Our target is MbtL, an acyl carrier protein from Actinomycetes: MTSSPSTVSTTLLSILRDDLNIDLTRVTPDARLVDDVGLDSVAFAVGMVAIEERLGVALSEEELLTCDTVGELEAAIAAKYRDE

We start from this antibody Fv: VH: QVQLVESGGGVVRPGRSLRLSCAASGFTLIEYDMNWVRQAPGKGLEWVAYIFSGLGTKYYRDSVKGRFTISRDDSKNTLYLQMNSLRTEDTAVYYCARYEDFRDPNGRYVQVLDVWGLGTTVTVSS VL: DIVMTQSPLSLSVTPGEPASISCRSSQSLLGSKGKNFLDWYLQKPGHSPQLLIYLASNRFSGVPDRFSGSGSGTEYTLKISRVEAEDVGVYYCMQDLELSLTFGQGTKLEIK

The two are predicted to dock like this:
């Protein structure tokens, strides 16, 4: 019957942990994607492919460039997912 | 059955603090986006704060930013609203409300505030 | 913030007669995929709000078919084809296009 917006958050966390080998103890909403989490351009590309595969949504390069923190990335993905 | 029950309201003087609790039963709170919405006496509904499922990213109405903190305790299945530096304009019944996702009969993704708590009353007066 | 303006703020209706409530938003609530991010809620006396209509025009589960919603963009209407005594309360439109949700002022419906 129903699915939760937690699908976005839990999918994002599983991609960070499982696909990108990120230590989730460093992942908070305010954590900066590059400086704190340590995502480089390859990791972003791998992550976005995984997001599209699992959630059916894609962020444009412009949308990604406006995201500095994990929380901002989550919100951008959620907005795309909600508009489906 | 799915239920939200708020508690922690009371009568306090301006400048004081209160912590509201919202106990969830019948569902796992961390799986849902959650909100606090308030209603001043004789007035309409006003959104206060939002917390995303999972990561717990938080958003607030401008008038409460810096004073209120939404949070949750996953082990207690409970949502909180910490209210500091209370003002008379914060006087209201406070509801917690769950965002529920579903695919409607037309296949569209829908997000609605489907479950509301019973409310807890906060009165801020001299 | 998106400002939601309802009219009228109060109405009295003879049982069995229709009622109509308008809601206007300060900006379009129409999403890129054609969704109108506008919901309607009813707060019955002494109760917490309950959902009636989602995405401008869709009745939520258990809502009687005498309730209907319409509109797009910046203007929306809730109609009750034949008002019943159980319909008394305050009706709110709400936008959730943005995370900072905003409600209309409410429309109090009474039976006369």
């Amino acid at each position: 019957m129903t699915s939760s917006p937690s699908t976005v958050s839990t999918t994002l966390l599983s991609i960070l942990r499982d696909d990108l080998n990120i230590d989730l103890t460093r992942v908070t909403p305010d954590a900066r994607l590059v400086d704190d989490v340590g995502l480089d351009s390859v990791a972003f590309a791998v992550g976005m492919v995984a997001i599209e595969e699992r959630l059916g949504v894609a962020l444009s390069e412009e949308e990604l460039l406006t995201c500095d923190t994990v929380g901002e990335l989550e919100a951008a993905i959620a907005a795309k997912y909600r508009d489906e | 059955q799915v239920q939200l029950v708020e508690s922690g309201g009371g009568v306090v003087r301006p400048g004081r603090s209160l912590r509201l609790s919202c106990a969830a039963s019948g569902f796992t709170l961390i799986e849902y986006d959650m909100n606090w919405v308030r209603q001043a006496p004789g007035k309409g509904l006003e959104w206060v704060a939002y917390i995303f499922s999972g990561l717990g990213t938080k958003y607030y109405r401008d008038s409460v930013k810096g004073r209120f903190t939404i949070s949750r305790d996953d082990s207690k299945n409970t949502l909180y609203l910490q209210m500091n530096s209370l003002r008379t304009e914060d006087t209201a019944v406070y509801y917690c409300a769950r965002y529920e996702d579903f695919r409607d009969p037309n296949g569209r993704y829908v997000q609605v505030l489907d479950v509301w708590g019973l409310g807890t009353t906060v009165t801020v007066s001299s | 913030d998106i400002v939601m303006t309802q009219s009228p703020l109060s109405l009295s209706v003879t049982p069995g007669e229709p009622a109509s409530i308008s809601c206007r938003s300060s900006q379009s609530l129409l999403g890129s995929k054609g969704k109108n991010f506008l919901d309607w809620y009813l707060q019955k006396p002494g109760h917490s709000p309950q959902l009636l209509i989602y995405l401008a025009s869709n009745r939520f589960s258990g809502v009687p078919d005498r309730f209907s919603g319409s509109g797009s963009g910046t203007e929306y209407t809730l109609k009750i084809s034949r008002v019943e005594a159980e319909d008394v309360g305050v009706y709110y439109c709400m936008q959730d296009l943005e995370l900072s949700l905003t409600f209309g002022q409410g429309t109090k419906l009474e039976i006369k």

We'll call the heavy chain HC and the light chain LC, numbering each sequentially. Structures and binding changes alike come from a computer's assessment of each variant, not from measurement.

Let's tour the site. In CDR-H2, HC Phe52, Leu55 and Thr57 cover a largely helical patch that includes target Leu13, Pro29, Val70 and Glu74. HC Glu31, Asp101 and Phe102 follow the target's N-terminal tail. At the target's other end, Arg82, Asp83 and Glu84 meet CDR-H3 and the LC loops.

## Design 1: HC L55W

We begin with L55W in CDR-H2, and predicted affinity is far lower than at the start. The leucine rests against target Leu13, Val70 and Glu74, whereas tryptophan yields no reliable pose. Its double ring may be too big for this spot.

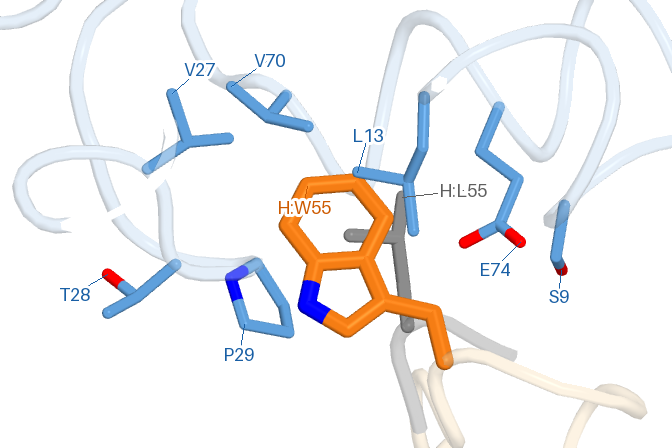
HC L55W near target Leu13, Val70 and Glu74, with the old side chain gray, the new one orange and target residues blue. Each close-up shows one of several predicted models, with close polar atoms joined by dashes; the description keeps to bonds found in a majority of the models.

## Design 2: HC G56F

Next door, G56F lowers predicted affinity. The glycine just grazes target Pro29, and the phenylalanine cannot be placed with confidence. Perhaps the loop lacks room for a ring.

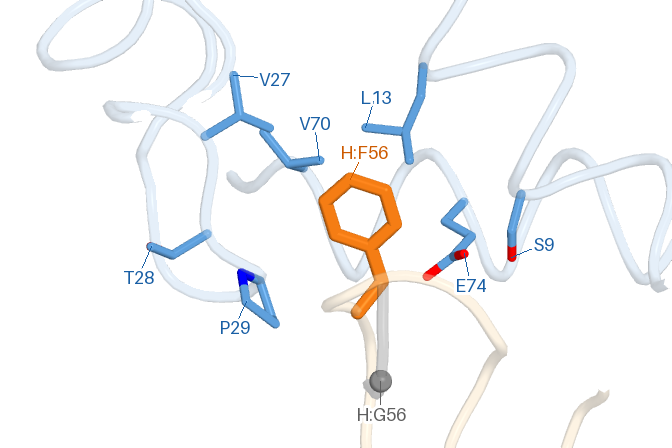
HC G56F with target Val27, Thr28 and Pro29.

## Design 3: HC L55R

With L55R, predicted affinity is much lower. The pose is uncertain, but a charged side chain would plausibly be a poor substitute for leucine against nonpolar target Leu13 and Val70, even with target Glu74 nearby.

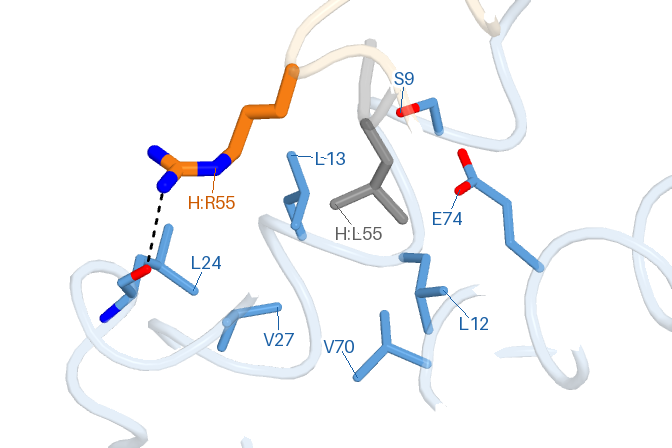
HC L55R among target Leu13, Val70 and Glu74.

## Design 4: HC L55S

The mutation L55S also sends predicted affinity far lower. Again we have no trustworthy pose. Serine is small and polar, so it probably cannot cover the hydrophobic surface that leucine does.

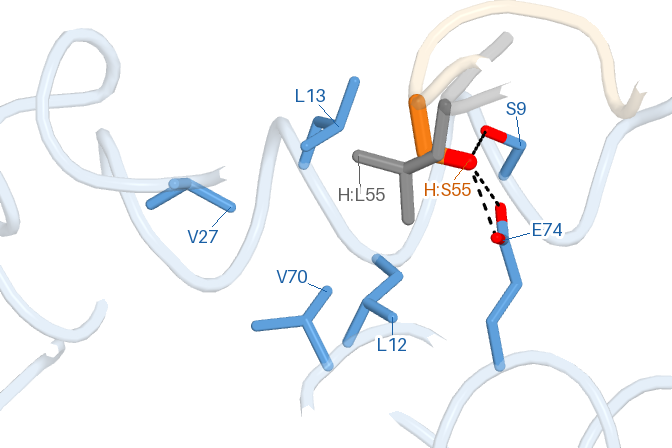
HC L55S beside target Leu13, Val70 and Glu74.

## Design 5: HC F102T

In CDR-H3, F102T leaves predicted affinity about the same. Phenylalanine leans on target Thr2, while threonine finds no lasting partner. Elsewhere, LC Lys33 gains contact with target Glu84 as LC Lys35 loses its hydrogen bond to that residue's backbone. The ring seems dispensable, but we keep the starting design.

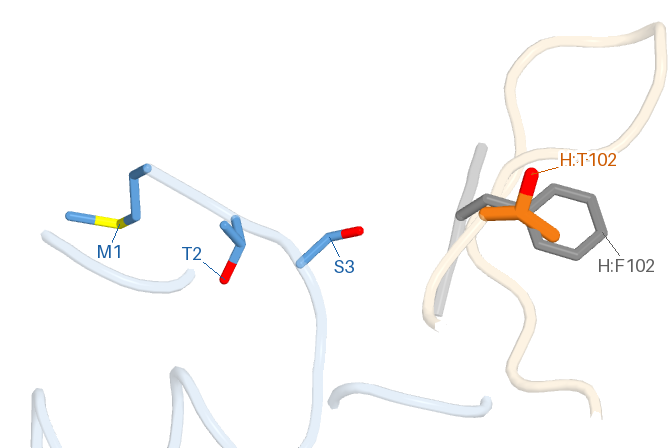
HC F102T with target Met1, Thr2 and Ser3.

## Design 6: HC G56V

Back in CDR-H2, G56V gives far lower predicted affinity and no dependable pose. Since glycine hardly meets target Pro29, and both replacements fare poorly, its value may lie in its small size or the backbone angles it allows.

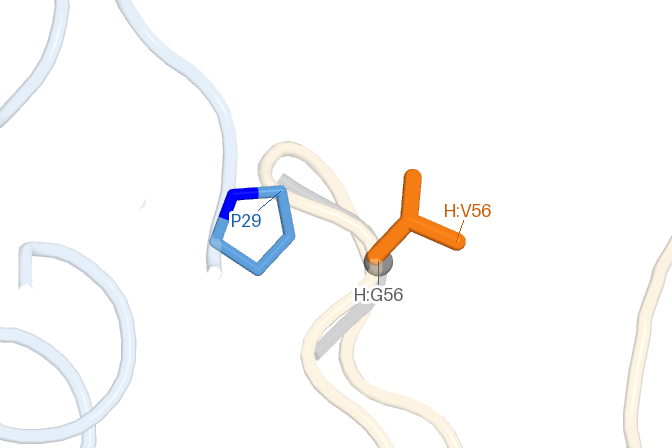
HC G56V next to target Pro29.

## Design 7: HC R103H

With R103H in CDR-H3, predicted affinity is higher. Arginine only brushes target Met1 and Glu84, and histidine holds no consistent contact. Nearby, HC Asp101 now touches target Ser6. The loop may settle differently, though the contacts don't really explain the gain. This becomes the best design so far, and we carry R103H forward.

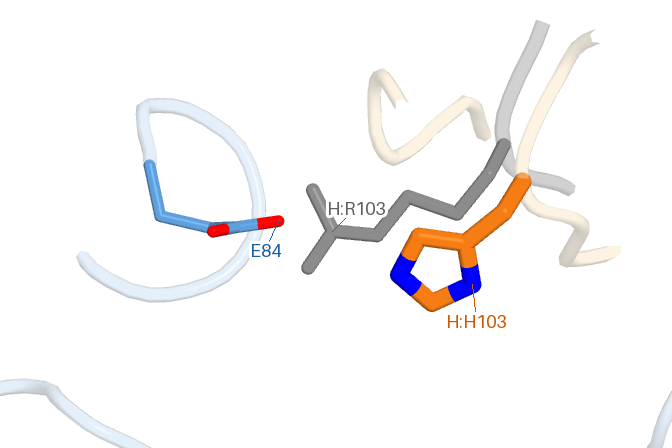
HC R103H with target Glu84.

## Design 8: HC Q111R

Adding Q111R in CDR-H3 puts predicted affinity below that of the best design so far. Glutamine skims target Arg82; arginine presses against it, bringing two positive charges together. Repulsion is the likely cost. The contact between HC Asp101 and target Ser6 also disappears.

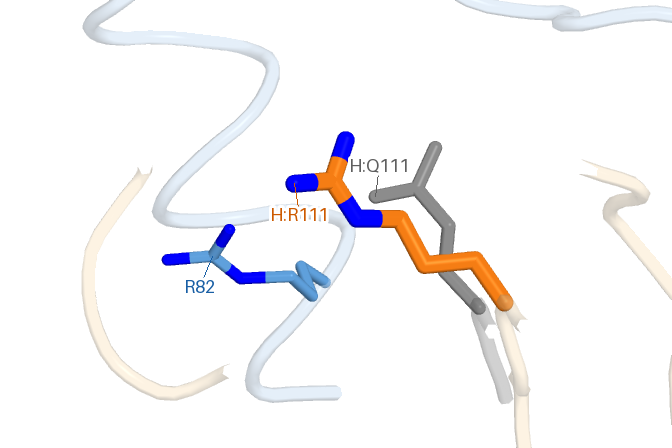
HC Q111R beside target Arg82.

## Design 9: HC L55I

For L55I, predicted affinity is essentially unchanged. Isoleucine preserves leucine's packing and the hydrogen bond from its backbone to target Ser9, and also reaches target Leu12 and Pro29, while HC Asp101 lets go of target Ser6. Taken together, the variants here suggest a need for a medium-sized aliphatic side chain. Leucine stays.

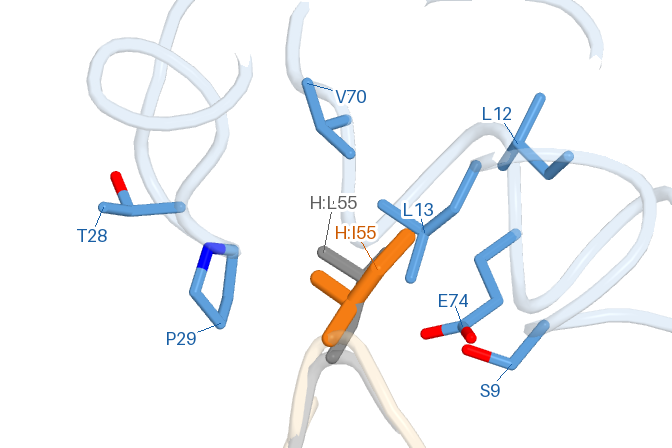
HC L55I among target Leu12, Leu13, Pro29 and Val70.

## Design 10: LC K33I

Turning to CDR-L1, K33I lowers predicted affinity. Both side chains lie against target Asp83 and Glu84, but only lysine complements their negative charge, which probably explains the difference. HC Asp101 loses target Ser6 again, although that came without a net penalty in the previous design.

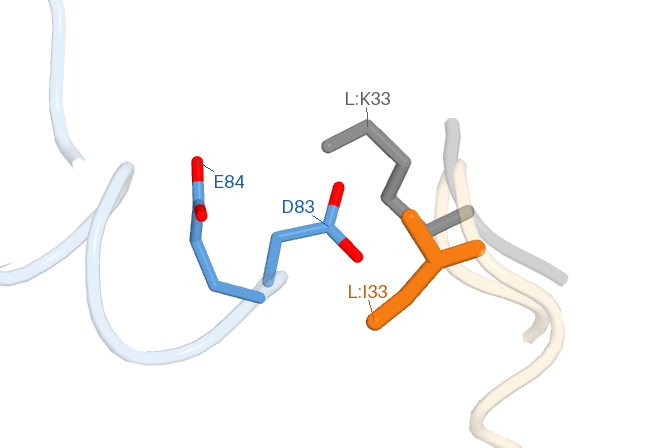
LC K33I with target Asp83 and Glu84.

## Design 11: LC S32D

One residue earlier, S32D holds predicted affinity roughly level. Its backbone still hydrogen-bonds to target Asp83, but serine's side-chain bond gives way to a close pair of negative charges, and HC Asp101 slips off target Ser6. The contacts don't tell us why this is tolerated. We keep serine.

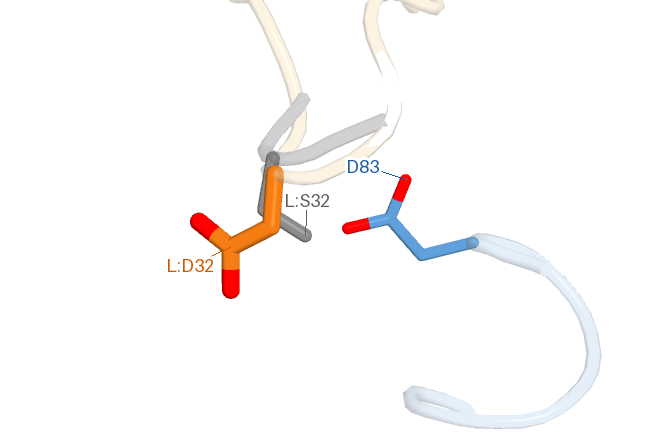
LC S32D next to target Asp83.

## Design 12: LC F37R

Also in CDR-L1, F37R makes predicted affinity far lower. Phenylalanine sits against target Arg82 and Asp83. Arginine still touches target Arg82 and hydrogen-bonds to its backbone, but no longer meets Asp83. An aromatic face probably suits the target's arginine better than another positive charge does.

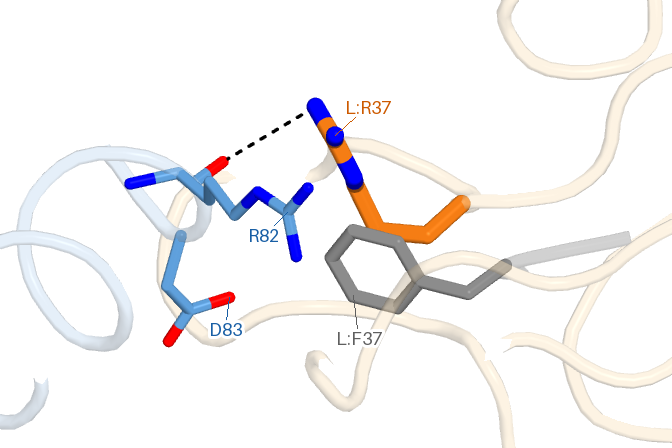
LC F37R with target Arg82 and Asp83.

## Design 13: HC D101L

After D101L in CDR-H3, predicted affinity is sharply lower. Aspartate touches target Ser6, and its backbone hydrogen-bonds to target Ser4. Leucine trades all this for contact with target Tyr81. HC Glu31 also loses target Pro5, and HC Ser53 loses a hydrogen bond to target Ser6, suggesting a wider disturbance along the tail.

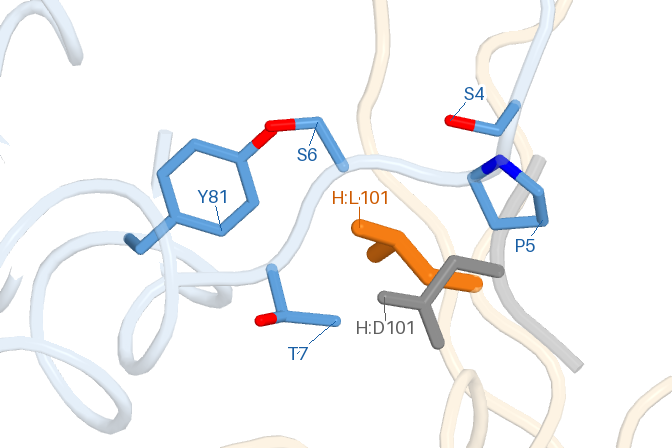
HC D101L with target Ser4, Pro5, Ser6 and Tyr81.

## Design 14: HC G54E

In CDR-H2, G54E brings higher predicted affinity. Glycine scarcely reaches target Ser9, whereas glutamate rests against it, and neighbouring HC Leu55 picks up target Thr28. The glutamate forms no salt bridge, so fuller packing may be the reason. The best design so far now carries both G54E and R103H.

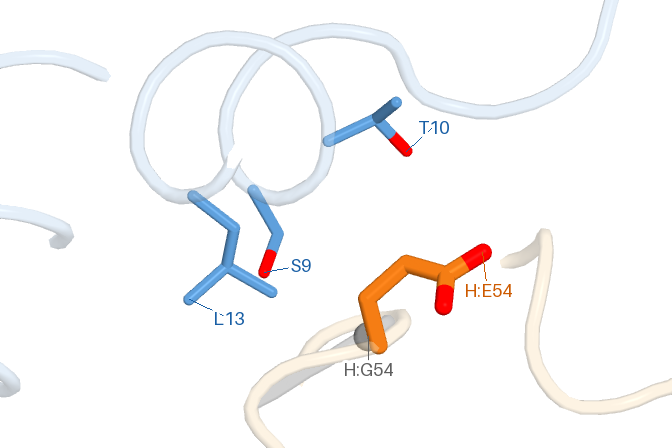
HC G54E near target Ser9, Thr10 and Leu13.

## Design 15: LC F37N

On that background, F37N gives much lower predicted affinity. Asparagine exchanges the ring's packing on target Arg82 for a hydrogen bond to its backbone. HC Tyr50 gains a bond to that arginine too, and LC Ser32 rearranges its bonds with target Asp83, but HC Tyr109 loses target Arg82 and HC Phe52 loses target Ala75. In both mutations at this position, new hydrogen bonding apparently cannot replace the ring.

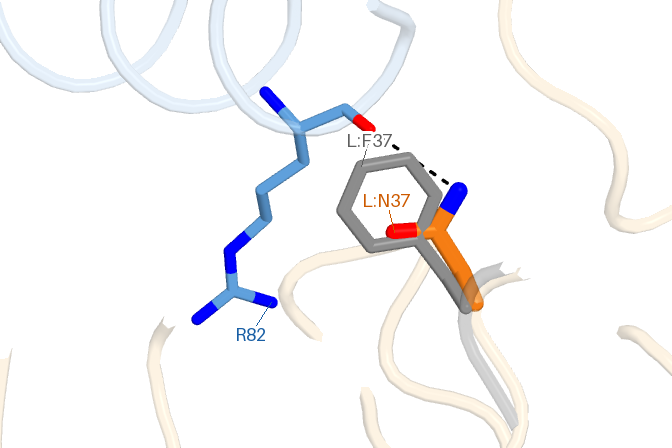
LC F37N beside target Arg82, with the old binder laid onto the new pose.

## Design 16: HC T57H

With T57H in CDR-H2, predicted affinity falls far below that of the best design so far. Threonine touches target Pro29 and Gly71 and hydrogen-bonds to target Glu74. Histidine retains only Gly71, and HC Leu55 loses target Pro29 as well. The larger ring probably cannot reproduce threonine's compact fit and well-placed hydroxyl.

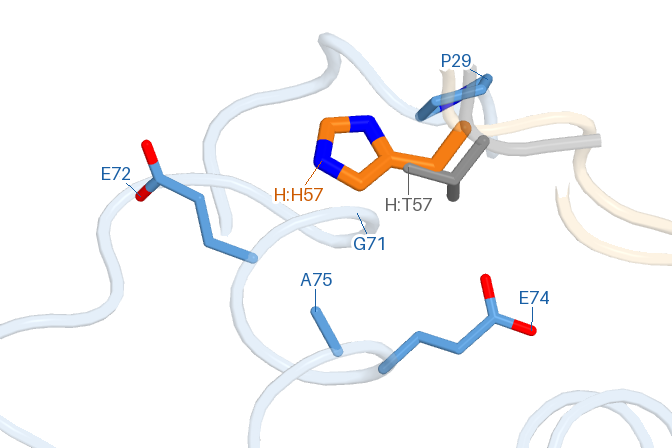
HC T57H among target Pro29, Gly71 and Glu74.

## What the predictions favor

Our best design overall combines HC G54E and HC R103H: VH: QVQLVESGGGVVRPGRSLRLSCAASGFTLIEYDMNWVRQAPGKGLEWVAYIFSELGTKYYRDSVKGRFTISRDDSKNTLYLQMNSLRTEDTAVYYCARYEDFHDPNGRYVQVLDVWGLGTTVTVSS VL: DIVMTQSPLSLSVTPGEPASISCRSSQSLLGSKGKNFLDWYLQKPGHSPQLLIYLASNRFSGVPDRFSGSGSGTEYTLKISRVEAEDVGVYYCMQDLELSLTFGQGTKLEIK

Its predicted affinity is far higher than the starting design's, with moderate confidence in the modelled interface.

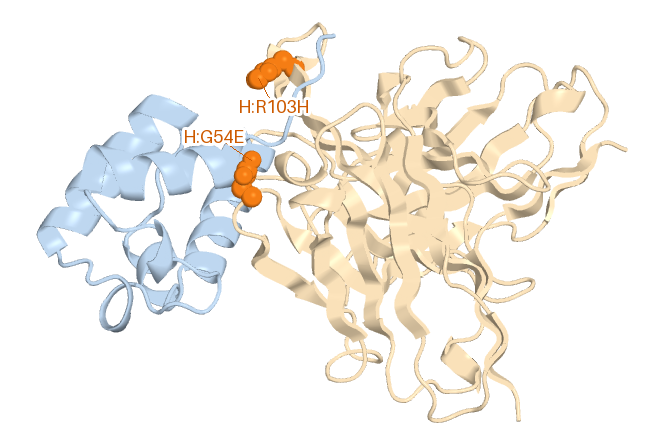
The whole final complex, target pale blue and binder pale orange, with HC G54E and R103H as orange spheres.

So what does this target want? On its helical patch, the predictions favor leucine or isoleucine at HC 55, glycine at HC 56, and threonine at HC 57 bonding to target Glu74. Glutamate at HC 54, reaching target Ser9, is preferred to glycine.

Along the target's tail, they favor aspartate at HC 101 and histidine over arginine at HC 103, while HC 102 tolerates losing its ring. Around target Arg82, Asp83 and Glu84, they favor an aromatic ring at LC 37 and matched charges: in the final model, LC Lys33 forms a salt bridge with target Glu84, and LC Asp96 with target Arg82.

They argue against bulky, charged or small polar residues at HC 55, added bulk at HC 56 or 57, aliphatic replacements at HC 101 or LC 33, and new positive charge beside target Arg82.